The starting design is a nanobody against the sulfurtransferase TusA from Alphaproteobacteria, and it sits along one of the target's β-strands. All structures and binding effects here are computed, by evaluating modelled interfaces, rather than measured.

Target: MKHRAYVRIMDLEIDALGLLCPLPVLRLRKRMEPLQSGAEVRLIADDPAAIVDVPHFCNESGHSFVGMTEKNGQLEFIIRKG

Starting nanobody: EVQLVESGGGVVQPGGSLRLSCAASGFTLKYYIMEWVRQAPGKGPEWVSSITADGSTTLYADSVKGRFTISRDNSKNTLYLQMNSLRPEDTALYYCARGDGPLSSEGSGNFDYSSQGTLVTVSS

Backbone model:
């Protein structure tokens, strides 16, 4: 039997589809504000600017940028609150 | 086009060390979770290790924990696997891959079937 070392449950999922720069990051920042350190967030967006903007926000704000996936024209970002 | 090219495999004795490299082209490594997967002769693929896009979190299969270290150099668009204290059961073809979805994905990421992998043989 194969094991992944990690299975994660998201603390928050944020729908930012249809939003253009800077709105996906602004929504992300607002929704993350009450979360405790270590909380994991999934942001779903379709603005290509988010590819650069989301990691930049994480770096500026001290959050961890876990990674990105692209599927069906949608971008999924996983962030862990620092 | 997206390409991953593995290198650094070889034949070593038990207890030896090897460092594998995975050179990425056609995409920017720093935005993705990256993983190492291995396939032993006659067996299915086995996940070995993962690292977050920013490198802040690393994960390991129990069978390699404490012996293998995943790392990345995003400025060189390259992923690494340092393998120490190698055992005969580590013998396998090793592939790197972009992780598919969040870390909670079960069992596998998408693997580039066009890559050749790098063969590690641990034999006395």
């Amino acid at each position: 039997m194969k094991h992944r070392a990690y299975v994660r449950i998201m603390d928050l999922e944020i729908d930012a589809l249809g939003l253009l720069c800077p709105l996906p990051v602004l929504r992300l920042r607002k929704r993350m504000e009450p979360l405790q350190s270590g909380a994991e967030v999934r942001l779903i967006a379709d603005d290509p600017a988010a590819i650069v903007d989301v990691p930049h926000f994480c770096n500026e704000s001290g959050h961890s940028f876990v990674g990105m996936t692209e599927k069906n024209g949608q971008l999924e970002f996983i962030i862990r609150k620092g | 086009e997206v390409q991953l090219v593995e290198s650094g495999g070889g034949v070593v004795q038990p207890g030896g060390s090897l460092r594998l490299s995975c050179a990425a082209s056609g995409f920017t490594l720093k935005y993705y979770i990256m993983e190492w997967v291995r396939q032993a002769p006659g067996k299915g693929p086995e996940w070995v290790s993962s690292i977050t896009a920013d490198g802040s979190t690393t994960l390991y299969a129990d069978s390699v924990k404490g012996r293998f270290t995943i790392s990345r150099d995003n400025s060189k668009n390259t992923l690494y696997l340092q393998m120490n204290s190698l055992r005969p059961e580590d013998t396998a073809l090793y592939y790197c891959a972009r992780g598919d979805g969040p870390l909670s994905s079960e069992g596998s990421g998408n693997f580039d079937y066009s890559s050749q992998g790098t063969l590690v043989t641990v034999s006395s």

Numbering is sequential along each chain, without an antibody scheme. In the binder's CDR1, Y31 rests on the target's helical I51 and P55 and forms a backbone hydrogen bond with M68, which binder Y32 also touches. In CDR2, A53 and D54 bond to the backbone of target V66 and F65, respectively, and T57 hydrogen-bonds to target R80. Binder I33, T52 and L103 surround V66, while framework W47 meets target H3. Each variant applies swaps to the best binder so far, called the template.

Q: What does P102->F/S105->G do?

A: Predicted affinity is essentially unchanged, so the template stays. Proline grazes target M10, E76 and I78, and the larger phenylalanine still only grazes E76 and I78. Glycine gives up a faint contact with target R4.

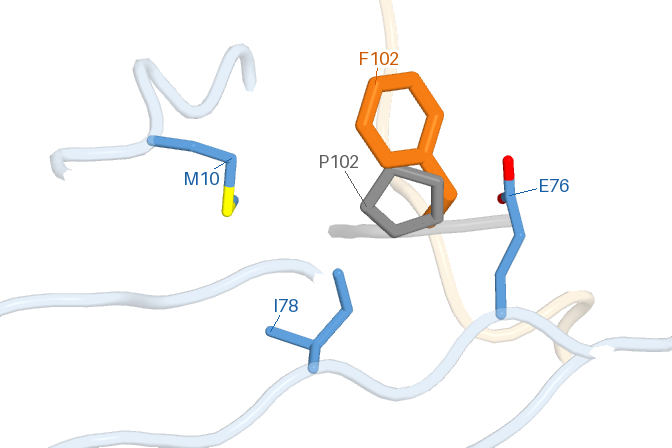
P102->F near target M10, E76 and I78, with the old side chain gray, the new one orange and target residues blue. Each close-up shows one of several predicted models, with close polar atoms joined by dashes; the discussion ignores those that don't recur across predictions.

Q: How does A53->S/P102->I fare?

A: Predicted affinity falls sharply. A53 lies against target F65 and pairs with V66, while P102 is peripheral, so the serine is the likelier cause. The variant has no reliable pose to confirm this.

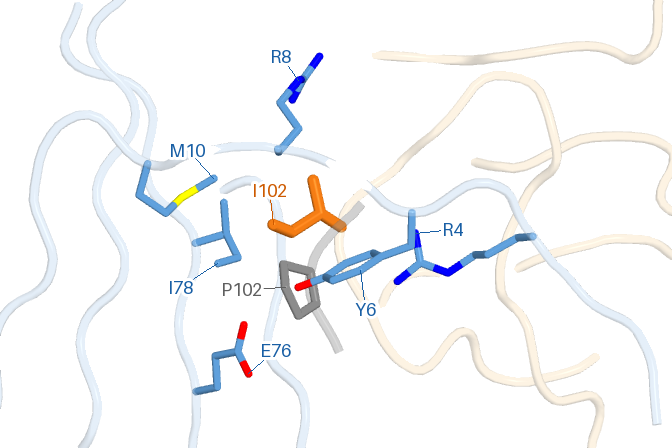
P102->I with target R4, Y6, R8, M10, E76 and I78.

Q: What about A53->W/D54->L?

A: The calculation strongly disfavors it and cannot place the binder with confidence. Both original residues bond to the target strand's backbone, a close approach that may leave little room for bulky hydrophobic groups.

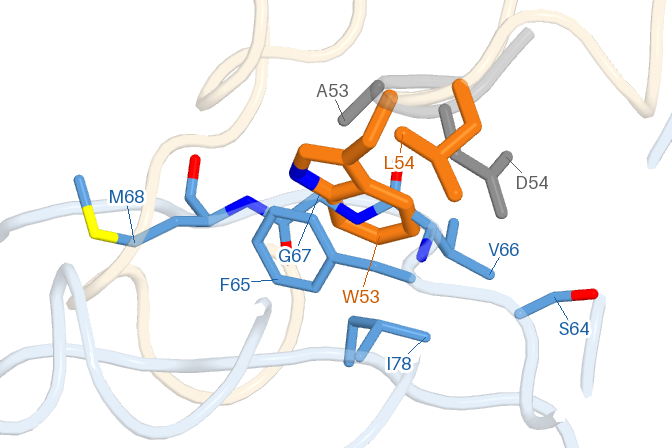
A53->W/D54->L laid onto the earlier pose, beside target S64 through M68 and I78.

Q: What follows from T57->E/G109->L?

A: Predicted affinity rises, and this variant becomes the template. The pose shifts, and threonine's hydrogen bond to target R80 gives way to a salt bridge and packing from the longer, negatively charged glutamate. Position 109 has no stable target contact before or after, so E57 probably drives the gain, though it is not tested alone.

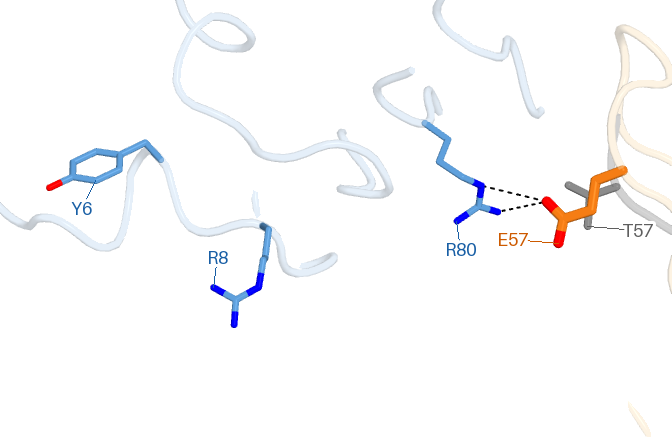
T57->E with target Y6, R8 and R80.

Q: How does S104->R/N110->Y compare with the template?

A: Predicted affinity is lower. Neither original residue steadily touches the target, whereas Y110 meets its H3 and R4, and R104 its R4 and Y6. The new arginine also brings positive charge near target R4 and R8, and repulsion may outweigh the added packing.

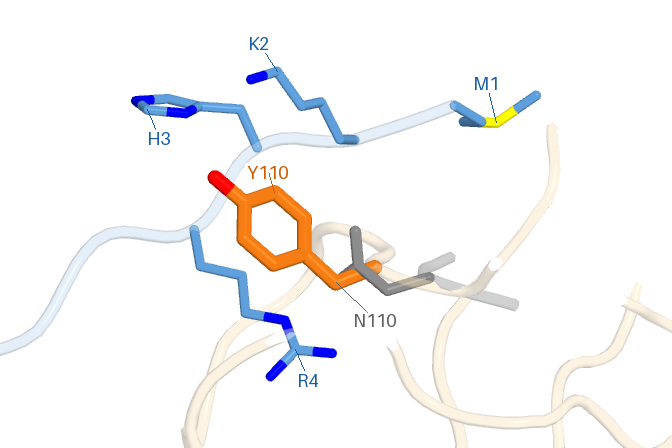
N110->Y with target M1, K2, H3 and R4.

Q: What happens with A53->S/D54->S?

A: The pair is predicted to diminish binding greatly, leaving no dependable pose. Serine is small, so bulk is an unlikely explanation. Alanine and aspartate may help shape the turn whose backbone meets target F65 and V66.

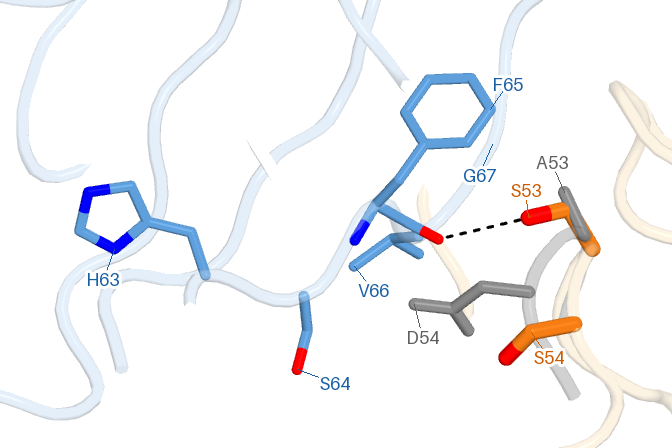
A53->S/D54->S beside target H63 through G67.

Q: What is the effect of T52->N/F111->T?

A: The predicted effect is strongly negative, and the binder's placement becomes uncertain. Asparagine lacks the methyl group that threonine can offer target V66. F111 has no steady target contact but might support the binder's own structure, so either swap could be responsible.

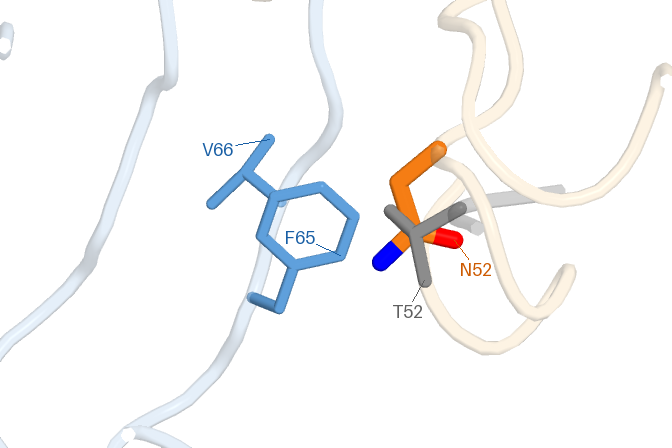
T52->N beside target F65 and V66.

Q: Where does Y32->T/L103->W lead?

A: Predicted affinity is far lower, with no convincing pose. The variant removes an aromatic ring from target M68 and enlarges the residue against target V66. Lost packing and crowding are both plausible.

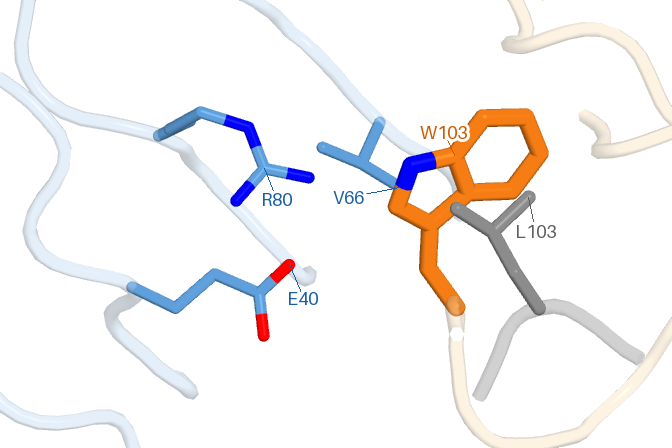
L103->W laid onto the earlier pose, with target E40, V66 and R80.

Q: What comes of D100->I/N110->F?

A: Predicted affinity falls steeply. In the template, D100 forms a salt bridge with target K71, whereas uncharged isoleucine leans on target T69. Position 110 remains without a lasting contact, which suggests that the lost charge pair matters, without proving it.

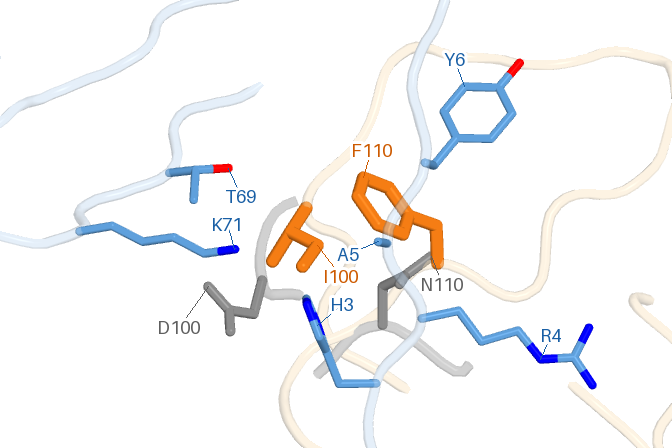
D100->I/N110->F with target H3 through Y6, T69 and K71.

Q: How does Y32->R/P102->L perform?

A: It is disfavored by the calculation. As the pose shifts, arginine trades tyrosine's packing on target M68 for a hydrogen bond to that residue's backbone and contact with T69. Position 102 moves from skimming target I78 to skimming V7, R8 and M10. The new contacts may not repay the loss of a ring against methionine.

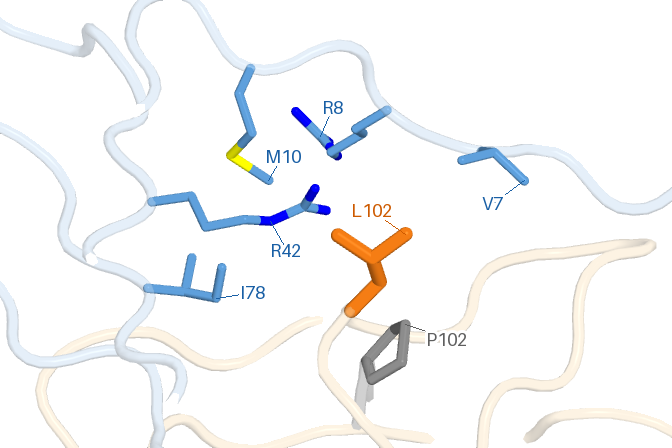
P102->L with target V7, R8, M10, R42 and I78.

Q: What does A53->W/G101->T change?

A: It is predicted to diminish binding severely, and no trustworthy pose emerges. Tryptophan may disrupt the pairing of position 53 with target V66. Threonine could also restrict the loop where flexible G101 brushes target T69 and I78.

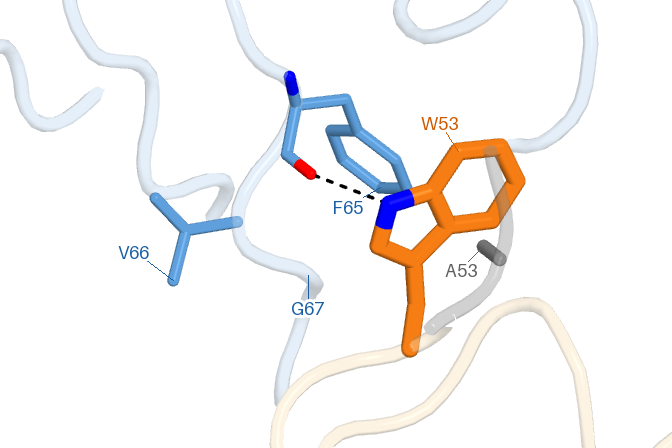
A53->W beside target F65, V66 and G67.

Q: And Y31->W/D54->S?

A: Predicted affinity is much lower, and the pose is unresolved. In the template, Y31 fits against target I51, P55 and F65, while D54 hydrogen-bonds to the F65 backbone. A larger ring might not fit, and the shorter serine might not preserve that bonding.

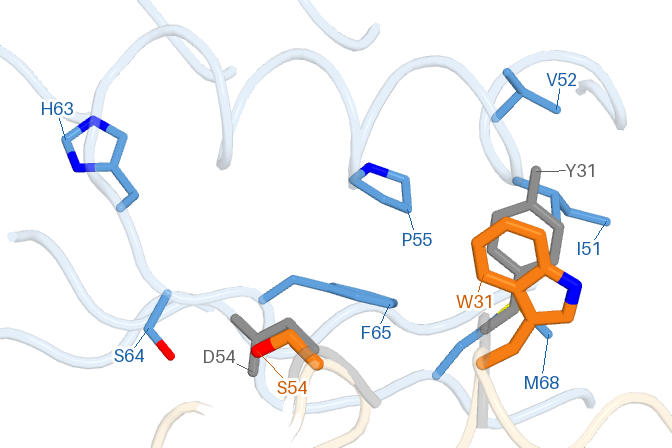
Y31->W/D54->S with target I51, V52, P55, H63, S64, F65 and M68.

Q: What does I33->A do?

A: It is predicted to boost binding greatly, and joins E57 and L109 in the template. Isoleucine presses on target V66, whereas alanine only brushes V66 and G67. Meanwhile, binder A53 gains a backbone hydrogen bond with target F65, and E57 gains packing on target S64. This lone swap earns the credit, probably because the smaller side chain lets CDR2 settle closer to the strand.

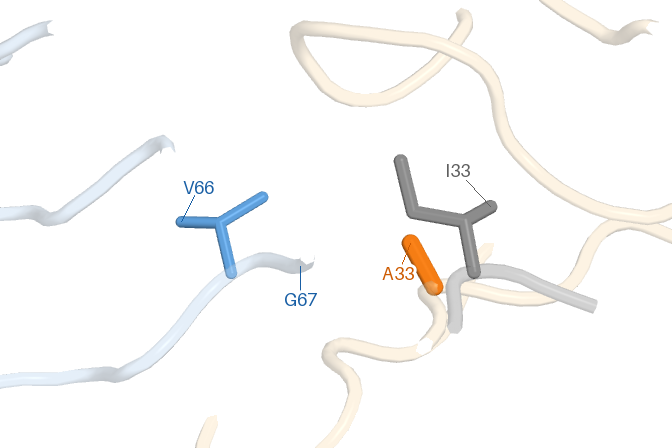
I33->A beside target V66 and G67.

Q: How does F111->D fare?

A: The calculation strongly disfavors it, and the pose moves. Neither residue steadily touches the target, so direct contacts do not explain the result. A charge replacing an aromatic ring may disturb the binder's internal packing.

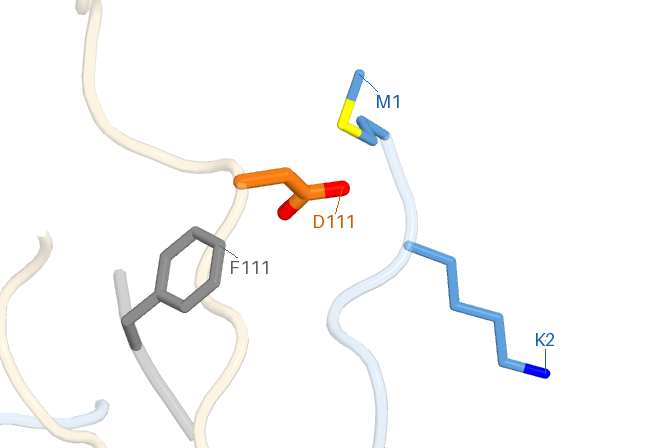
F111->D with target M1 and K2, the old binder laid onto the new pose.

Q: What happens with S56->L/P102->D?

A: Predicted affinity falls. Aspartate exchanges proline's packing on target R8 and M10 for a salt bridge to R8 and contact with I78. Binder D54 and G101 also gain hydrogen bonds, to target S64 and M68 respectively. However, leucine cannot keep serine's hydrogen bond to S64, and A53's bond to F65 and E57's packing on S64 disappear. These losses seem to outweigh the gains.

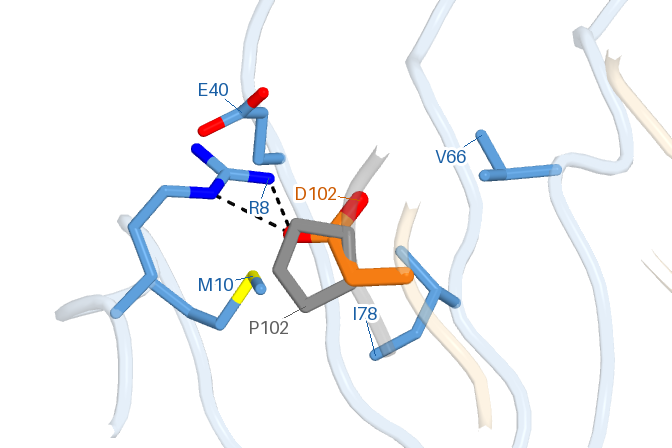
P102->D with target R8, M10, E40, V66 and I78.

Q: What is the effect of T52->N/D100->P?

A: The predicted effect is strongly negative. N52 still touches target V66 and bonds to R8. P100, replacing an aspartate that now only grazes target T69, bonds through its backbone to R8 and meets I78. Yet the pose shifts: despite new packing by A33 and W47, binder A53 and D54 lose their backbone pairing with target F65, and E57 approaches the like-charged target E40. Displacement of CDR2 is the likely cost.

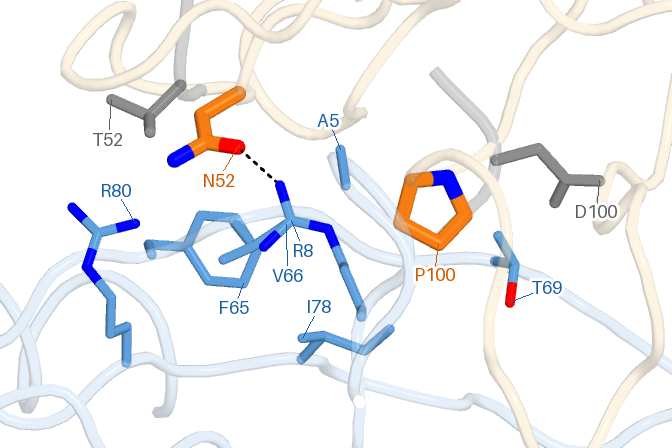
T52->N/D100->P with target A5, R8, F65, V66, T69, I78 and R80.

The best design overall carries I33->A/T57->E/G109->L, with a confidently modelled interface and far higher predicted affinity than the start.

Final nanobody: EVQLVESGGGVVQPGGSLRLSCAASGFTLKYYAMEWVRQAPGKGPEWVSSITADGSETLYADSVKGRFTISRDNSKNTLYLQMNSLRPEDTALYYCARGDGPLSSEGSLNFDYSSQGTLVTVSS

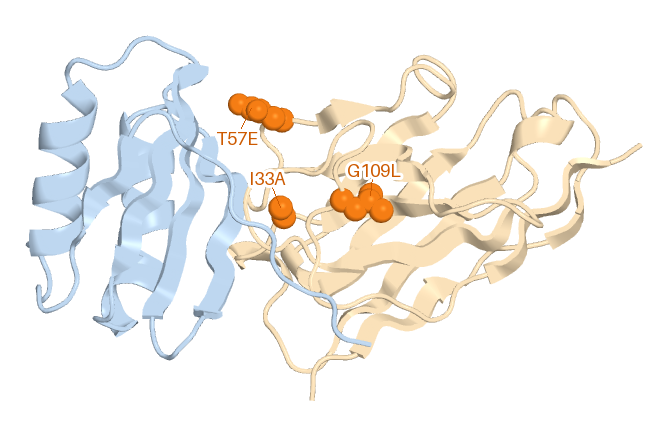
The whole final complex, with the target pale blue, the binder pale orange and side chains that differ from the start as orange spheres.

The predictions favor a binder whose backbone pairs closely with the target strand from S64 to M68. That means a small alanine at binder position 33, A53 and D54 retained against target F65 and V66, a hydrogen-bonding serine at 56 for target S64, and probably a glutamate at 57 for target R80. Around these, the favored design keeps tyrosines at 31 and 32 against the target's helix and M68, T52 and L103 against its V66, and P102 against its R8 and M10.

The calculations disfavor replacing binder F111 with aspartate, even though it lacks a steady target contact. Less certainly, because the swaps come in pairs, they also argue against altering binder positions 52 to 54, placing positive charge near target R4 and R8, or gaining peripheral contacts at the expense of the strand pairing.